# Reading a nanobody interface, one mutation at a time

The target is an endonuclease/exonuclease/phosphatase domain-containing protein from Acereae, and the sequence here may be one domain of it. The binder is a nanobody of 124 residues.

Target sequence: MKTLVWNVRGFGNTRAFQVLLRLKQKHNPDLLFLVETKTDHVHMENVRVKLGFVSTLVVDSIERNGGLCLFWSSQVDINLFSFSQYHIDIQVSSHRDLLWRFTRFLWSSGGGSTASWIDIVTST

The site is mostly strand: target residues Val54 to Val59 on one stretch, Val76 to Phe83 on another, with Trp72 nearby and His41, Glu45 and Arg48 on a helix. It mixes a greasy surface (Leu57, Trp72, Ile78, Leu80, Phe83) with two acids, Glu45 and Asp77.

Starting binder: QVQLVESGGGLVQAGDSLRLACAASGITFSNYALGWFRQAPGKEREYIARIHSRIYFTYYADSVKGRYTISRDNAKNTAYLQMNSLKPEDTANYYCAAGQGLSPSRRASDYDYWGQGTQVTVSS

Modelled complex:
């Protein structure tokens, strides 16, 4: 199972989408986490369709602050335990594994950093 | 008493669109995730789409992704399934289901309430 995590710092422009499309094509992740999207589920649903993911979970940004989005493929099942504007707590199951858990705690605005980061996690 | 009533099924030609509705009563609708399942003759029930109640959290099976859109209107206690570009293999009895909490599942056993179904037939 491959997870891609990206702090996009605003997912509202063509450049960000093109970078994401290239990352998806190159890595073919089972899970894609986007943080600091600064947008809502209406926008991210359109992104889901364009990227070809079967599912999404979106925590809308508040006044363009924060925003979390998870996309995943049909190769995994997601159970949601809890969420907030700062986190998504999920259980991830793959068709080849019995069960395992994946939790992300993310802060959307507290750091003041302008840098974006990308994290690619391959897990078993 | 809890009731889920599907409507909008019928006979259509390949390439047509249909919109299914699932009207709910006897529950606090905003507390329930809504799922759509279908069952073709001689086949097992297939989980096709779901929408959560309090967070934008959707799922679409690979067989329908890009063609179907699930939505809900909590003020009307109704969920919808917009089905576009219909194919003969979409022919099935379509069921609406409701489940509580954040523990959505692809499994029928995780849903507490079920509708009686509405038939969709797509001729070639």
């Amino acid at each position: 199972m491959k997870t891609l995590v990206w702090n996009v710092r605003g997912f509202g422009n063509t450049r960000a989408f093109q970078v994401l499309l290239r990352l998806k094509q190159k890595h073919n992740p089972d899970l894609l986490f986007l943080v600091e999207t600064k947008t809502d589920h209406v926008h991210m649903e359109n992104v889901r369709v364009k990227l070809g993911f079967v599912s999404t979970l979106v925590v809308d940004s508040i006044e363009r602050n924060g925003g979390l989005c998870l996309f995943w493929s049909s190769q995994v099942d997601i159970n949601l335990f809890s969420f907030s504007q700062y986190h998504i707590d999920i259980q991830v199951s793959s068709h080849r594994d019995l069960l395992w858990r994946f939790t992300r705690f993310l802060w959307s605005s507290g750091g003041g950093s302008t840098a974006s980061w990308i994290d690619i996690v391959t897990s078993t | 008493q809890v009731q889920l009533v599907e409507s909008g099924g019928g006979l259509v030609q390949a390439g047509d669109s249909l919109r299914l509705a699932c009207a709910a009563s006897g529950i606090t609708f905003s507390n329930y995730a809504l799922g759509w399942f279908r069952q073709a003759p001689g086949k097992e029930r297939e989980y096709i789409a779901r929408i959560h109640s309090r967070i934008y959290f959707t799922y679409y099976a690979d067989s329908v992704k890009g063609r179907y859109t699930i939505s809900r209107d909590n003020a009307k206690n109704t969920a919808y399934l917009q089905m576009n570009s219909l194919k003969p293999e979409d022919t099935a009895n379509y069921y609406c289901a409701a489940g509580q909490g954040l523990s959505p599942s692809r499994r029928a056993s995780d849903y507490d309430y079920w509708g009686q179904g509405t038939q969709v037939t797509v001729s070639s």

Binder residues are numbered straight along the chain, not by an antibody scheme. Nothing here was measured at the bench: structures and binding effects alike are computed. Each candidate is compared with the parent, the best design so far, and replaces it only if it ranks better.

## Candidate 1: p.Arg54Leu/p.Phe57Arg

Both mutations sit in CDR2 of the binder. The candidate is a far poorer predicted binder, so the parent stays.

In the parent, Phe57 lies against target Leu57, Trp72, Ile78 and Leu80, while Arg54 only grazes Phe83. The model settles on no reliable pose for the candidate, so its new contacts can't be read. A likely reason is that arginine brings a charge to a greasy patch, though the two mutations are not separated.

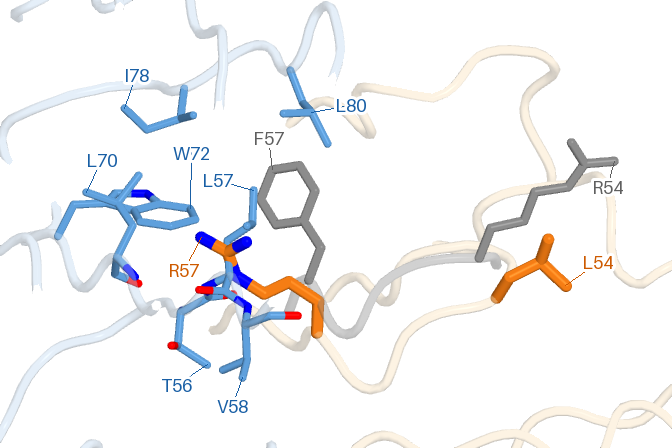
Close-up of p.Arg54Leu/p.Phe57Arg laid onto the earlier design's pose, old side chains gray, new ones orange, and target residues including Leu57, Trp72, Ile78 and Leu80 blue. These views use one predicted model apiece and draw its polar contacts as dashes; the description keeps to bonds found in a majority of the models.

## Candidate 2: p.Leu34Met/p.Phe57Gly/p.Pro104Glu/p.Ala108Val

These mutations span CDR1, CDR2 and CDR3. Predicted affinity is essentially unchanged, and the parent is kept.

Gly57 has no side chain to lay on the patch, and only lightly touches target Thr56 and Leu57. In CDR3, Pro104 brushes Ile78, Asn79 and Leu80; Glu104 packs against Ile78 and pairs with it backbone to backbone. The hydrogen bond to target Glu45 passes from binder Tyr56 to Thr58. Positions 34 and 108 make no steady contact before or after. Perhaps the gain at 104 offsets the loss at 57, but the bundle can't prove it.

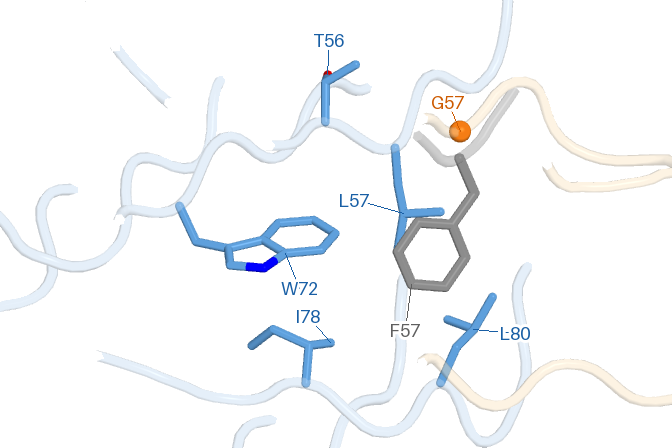
Close-up of p.Phe57Gly with target residues Thr56, Leu57, Trp72, Ile78 and Leu80.

## Candidate 3: p.Tyr56Ile/p.Phe57Arg/p.Leu102Ile/p.Arg106Leu

Two mutations are in CDR2 and two in CDR3. The candidate is far inferior by the score, and the parent holds its place.

Tyr56 does a lot in the parent: it packs on target His41, Glu45, Thr56 and Val58, hydrogen-bonds to Glu45, and pairs with Val58 through the backbone. Arg106 forms a salt bridge with Asp77, and Leu102 skims the strand around Leu80 to Phe83. Again no dependable pose emerges. Isoleucine cannot make tyrosine's side-chain hydrogen bond, and leucine cannot make arginine's salt bridge, so either loss may contribute, as may Arg57.

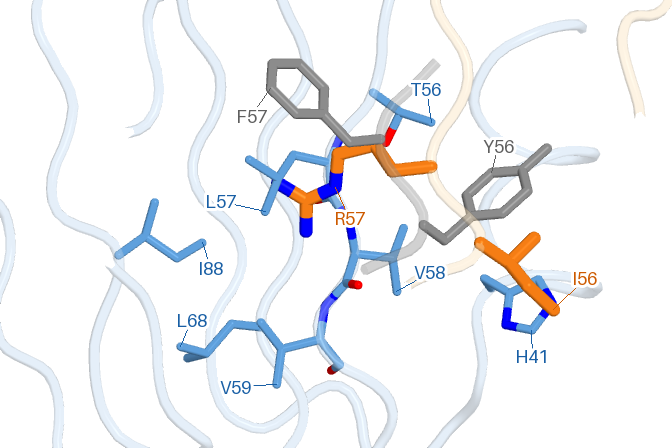
Close-up of p.Tyr56Ile/p.Phe57Arg laid onto the earlier design's pose, with target residues including His41, Thr56, Leu57 and Val58.

## Candidate 4: p.Pro104Arg

This single mutation is in CDR3. It ranks about level with the parent, which is not replaced.

Proline's light touches on target Ile78, Asn79 and Leu80 give way to a salt bridge with Asp77 and a hydrogen bond to Ser93. On paper that looks like a gain, yet the prediction barely moves. Possibly the new charge adds little because binder Arg106 already pairs with Asp77.

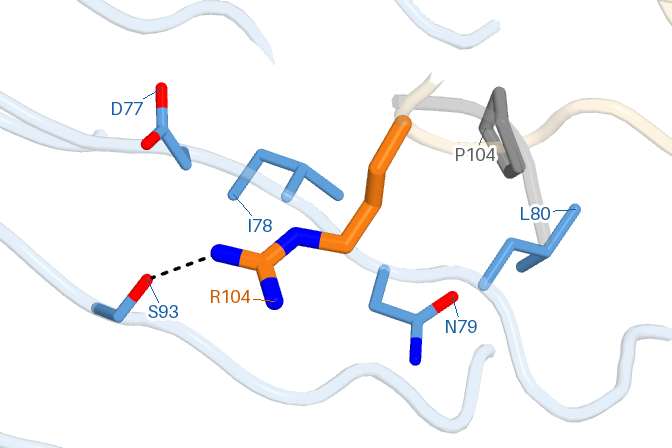
Close-up of p.Pro104Arg with target residues Asp77, Ile78, Asn79, Leu80 and Ser93.

## Candidate 5: p.Arg54Lys/p.Ile55Val/p.Thr58Val/p.Ser103Asn

Three mutations are in CDR2 and one in CDR3. The candidate is a better predicted binder, and all four mutations carry forward into the new parent.

Lys54 touches target Phe83 as lightly as arginine did. Val55 keeps its packing on Phe83 but gives up Leu57, Val58 and Val59. Val58 retains the backbone pairing with Thr56. The clearest gain is Asn103, which packs on Asn79 and Leu80 and hydrogen-bonds through its side chain to the backbone of Leu80. Asparagine's polar side chain suits an exposed strand backbone, which may help, but no single mutation can be credited.

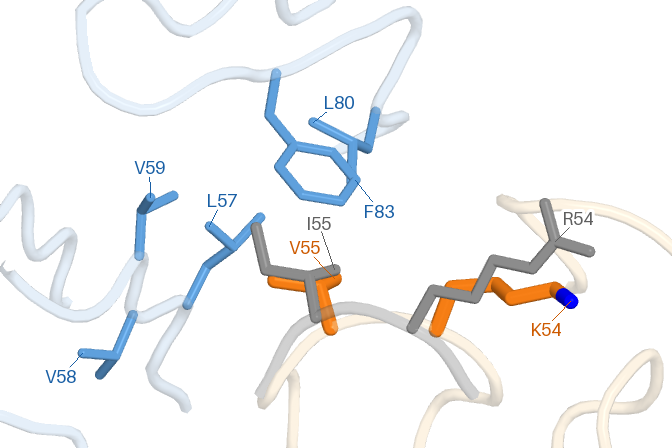
Close-up of p.Arg54Lys/p.Ile55Val with target residues Leu57, Val58, Val59, Leu80 and Phe83.

## Candidate 6: p.Lys54Tyr/p.Leu102Thr

One mutation is in CDR2, the other in CDR3. Predicted affinity is far lower, and the parent remains.

In this parent, Lys54 grazes target Phe83 and Leu102 packs on Phe81. The candidate has no trustworthy pose, so the contacts don't say which mutation does the harm.

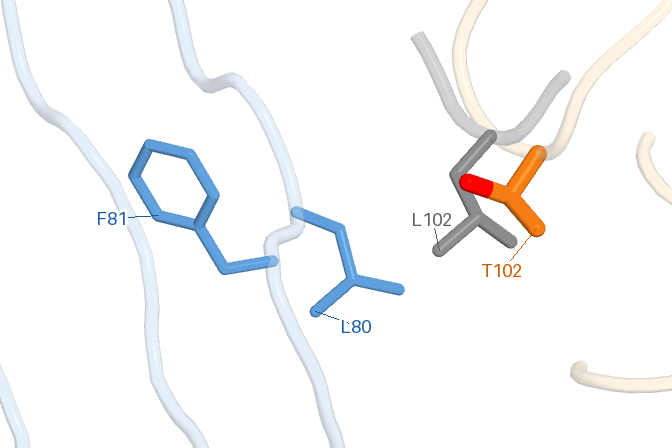
Close-up of p.Leu102Thr with target residues Leu80 and Phe81.

## Candidate 7: p.Leu102Thr/p.Pro104Arg

Both mutations are in CDR3. The candidate is superior by the score and becomes the parent, carrying Thr102 and Arg104.

The contacts explain little of this. Thr102 lets go of target Phe81 and only brushes Leu80, and Arg104 finds no steady partner in this background. Elsewhere, binder Tyr59 now packs on Ser55. Still, Thr102 is evidently tolerable here, which shifts some suspicion for the previous result onto Tyr54.

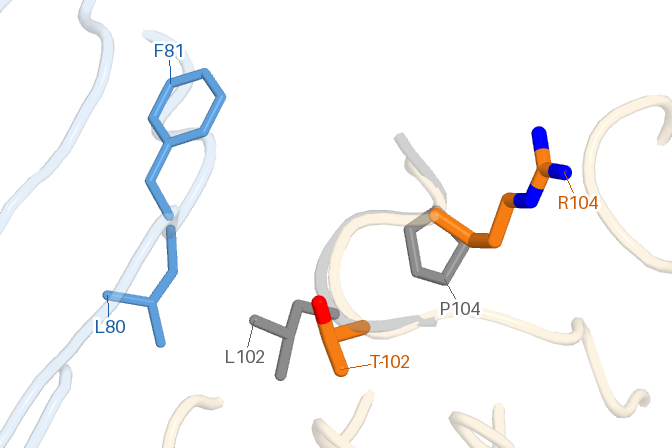
Close-up of p.Leu102Thr/p.Pro104Arg with target residues Leu80 and Phe81.

## Candidate 8: p.Tyr56Thr/p.Phe57Leu/p.Asn103Phe/p.Arg106Lys

This set changes two CDR2 and two CDR3 residues. It ranks far worse, so none of it is kept.

Before the change, Tyr56 holds target Glu45 and its neighbors, Phe57 covers the greasy patch, Asn103 packs on Asn79 and bonds to the backbone of Leu80, and Arg106 lies lightly by Ser74 and Asp77. Afterward there is no reliable pose. Threonine is too small to replace tyrosine's broad aromatic packing, a plausible contributor among four.

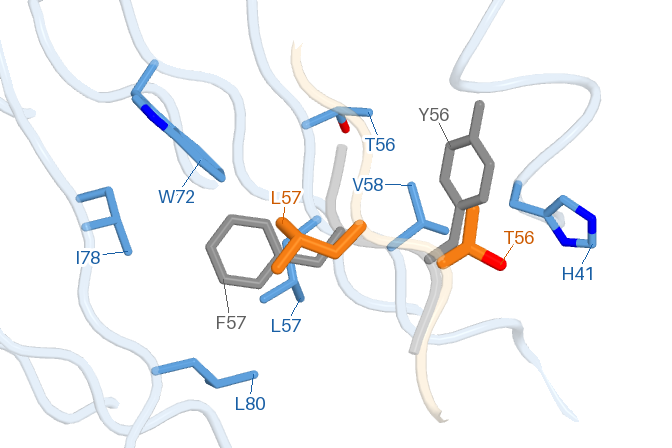
Close-up of p.Tyr56Thr/p.Phe57Leu with target residues including His41, Leu57, Val58, Trp72 and Leu80.

## Candidate 9: p.Phe57Val

This CDR2 mutation stands alone. It is a far poorer predicted binder, and Phe57 stays in the parent.

Valine still packs on target Leu57 but loses Trp72, Ile78 and Leu80, and binder Asn103 drops its hydrogen bond to the backbone of Leu80. The smaller side chain covers less of the patch. Size can't be the whole story, though, since glycine held level here in candidate 2, alongside other mutations.

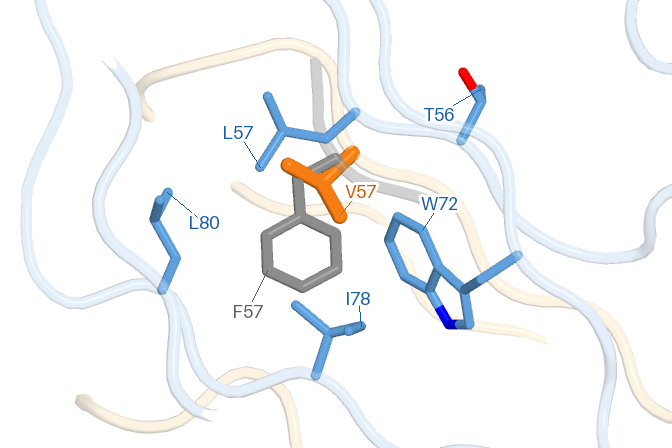
Close-up of p.Phe57Val with target residues Thr56, Leu57, Trp72, Ile78 and Leu80.

## Candidate 10: p.Lys54Arg

This mutation restores the starting residue at a CDR2 position. Predicted affinity decreases, and the parent keeps Lys54.

Both side chains are positively charged, and both only graze target Phe83. The one recorded loss is at a distance: binder Tyr59 no longer packs on Ser55. That is thin evidence, and the contacts leave the drop largely unexplained.

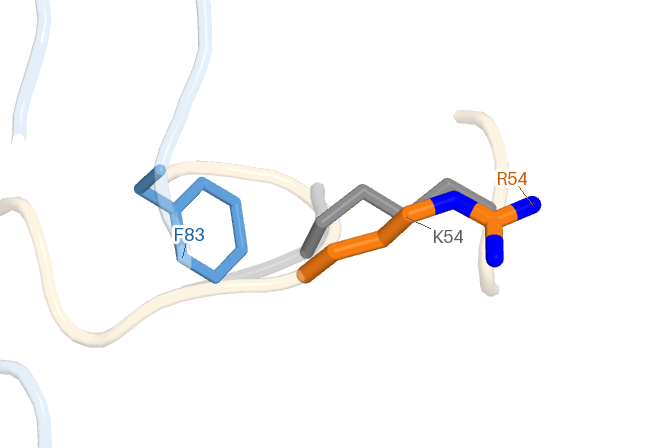
Close-up of p.Lys54Arg with target residue Phe83.

## Candidate 11: p.Tyr59Gly

Here a large CDR2 side chain is removed altogether. Predicted affinity is higher, and Gly59 enters the new parent.

Tyr59 packs on target Val54 and Ser55; Gly59 only grazes them. Meanwhile CDR3 gains hydrogen bonds: the backbone of Ser105 to Asn79, and the side chain of Arg106 to the backbones of Ser74 and Val76. Losing the bulky ring may give the interface room to settle into these contacts.

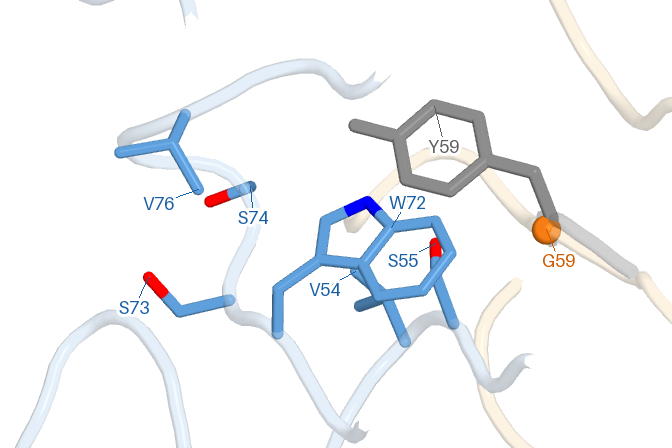
Close-up of p.Tyr59Gly with target residues including Val54, Ser55, Trp72, Ser74 and Val76.

## Candidate 12: p.Phe57Ser

Position 57 changes again, this time to a small polar residue. The candidate scores about the same, and the parent is retained.

Ser57 gives up target Trp72, Ile78 and Leu80 but packs on Leu57 and hydrogen-bonds to the backbone of Thr56. Binder Val55 picks up packing on Leu57, while the Ser105 backbone bond to Asn79 goes. Serine's polar group may repay part of what the aromatic ring gave.

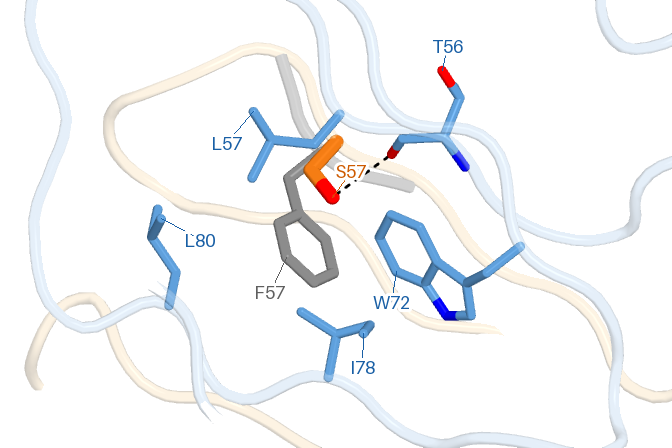
Close-up of p.Phe57Ser with target residues Thr56, Leu57, Trp72, Ile78 and Leu80.

## Candidate 13: p.Arg50Trp/p.Tyr56Arg

Both mutations are in CDR2. The candidate is a far worse predicted binder, leaving the parent in place.

Arg50 forms a salt bridge with target Asp77 and hydrogen-bonds to the backbone of Ile78; Trp50 has no steady contact. Arg56 reaches His41 and keeps the backbone pairing with Val58, but loses Glu45. Several CDR3 contacts, including the Ser105 bond to Asn79, disappear too. Neutral tryptophan can't replace the charge facing Asp77, a likely part of the loss, though the two mutations stay entangled.

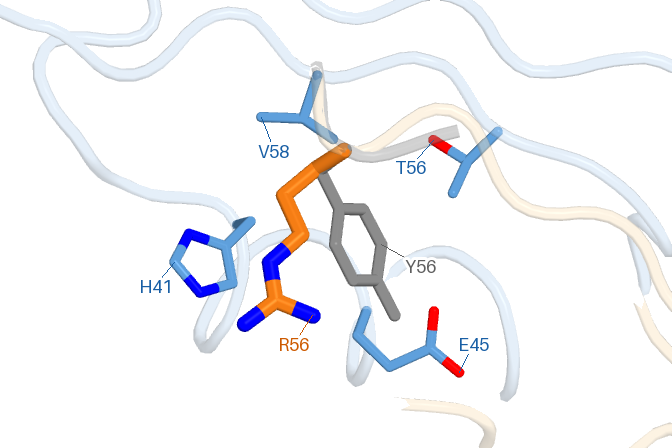
Close-up of p.Tyr56Arg with target residues His41, Glu45, Thr56 and Val58.

## Candidate 14: p.Val58Thr

This single CDR2 mutation brings back another starting residue. It is inferior by the score, and Val58 stays.

Thr58 keeps the backbone pairing with target Thr56 and even adds a hydrogen bond to Glu45. Against that, binder Phe57 loses its packing on Leu80. The extra polar contact evidently doesn't pay in the prediction, and the contacts don't make clear why.

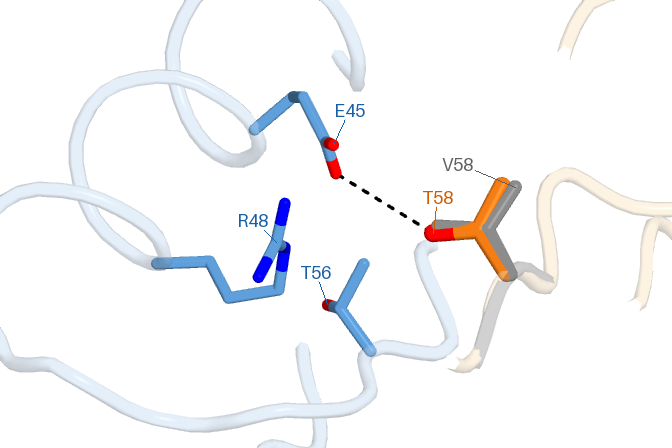
Close-up of p.Val58Thr with target residues Glu45, Arg48 and Thr56.

## Candidate 15: p.Tyr56Asn/p.Gly59Leu/p.Ser105Arg/p.Arg106Tyr

Two CDR2 and two CDR3 residues change together. The candidate ranks far worse, and the parent stands.

Asn56 keeps target His41 and the backbone pairing with Val58 but loses Glu45. Leu59 gains packing on Trp72. Arg105 has no steady contact where Ser105 had its backbone bond to Asn79, and Tyr106 only brushes Asp77. Loss of the positive charge at 106 is a reasonable suspect, but not an isolated one.

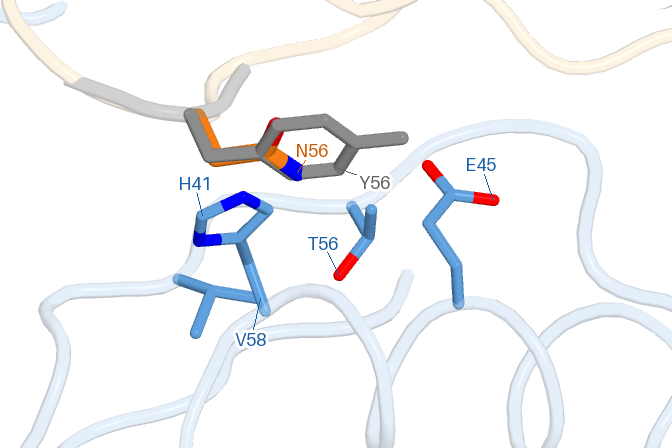
Close-up of p.Tyr56Asn with target residues His41, Glu45, Thr56 and Val58.

## The best design

The best design is candidate 11, predicted to bind far better than the start. It carries p.Arg54Lys, p.Ile55Val, p.Thr58Val, p.Tyr59Gly, p.Leu102Thr, p.Ser103Asn and p.Pro104Arg.

Final binder: QVQLVESGGGLVQAGDSLRLACAASGITFSNYALGWFRQAPGKEREYIARIHSKVYFVGYADSVKGRYTISRDNAKNTAYLQMNSLKPEDTANYYCAAGQGTNRSRRASDYDYWGQGTQVTVSS

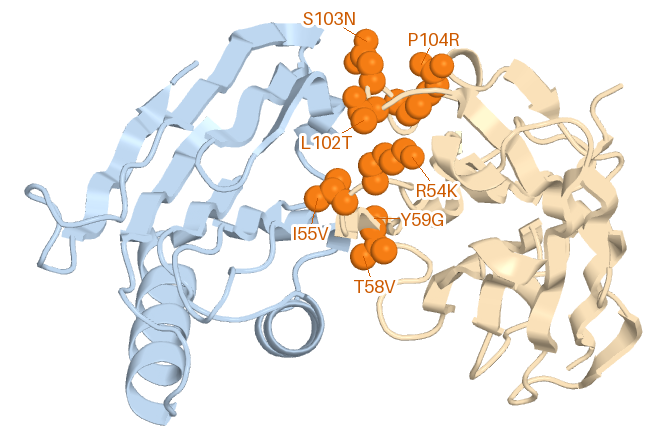
The whole final complex, target pale blue and binder pale orange, with side chains that differ from the start as orange spheres.

## What this target wants from a binder

The predictions favor positive charge facing target Asp77, supplied by Arg50 and Arg106. Every candidate that changes either falls far behind, though always with other mutations aboard. They also favor tyrosine at 56, which combines aromatic packing with a hydrogen bond to Glu45. Isoleucine, threonine, arginine and asparagine all appear there in failing combinations.

Position 57 resists a simple rule. Phenylalanine covers the greasy patch, serine matches it, and glycine holds level in a bundle. Valine alone is much worse, so a modest greasy side chain is no safe substitute; leucine and arginine appear only in failed sets.

Around these, small differences count. Lysine is preferred to arginine at 54, valine to threonine at 58, and glycine to tyrosine at 59, each by a single swap. Tyrosine at 54 is suspect, not convicted. Val55 and Asn103 arrive in a successful group, as do Thr102 and Arg104, so their separate worth is open; Arg104 alone is neutral in the starting design. In CDR3, the predictions favor leaving Ser105 in place and avoiding a bulky Phe103, with the caution that both warnings come from combined changes.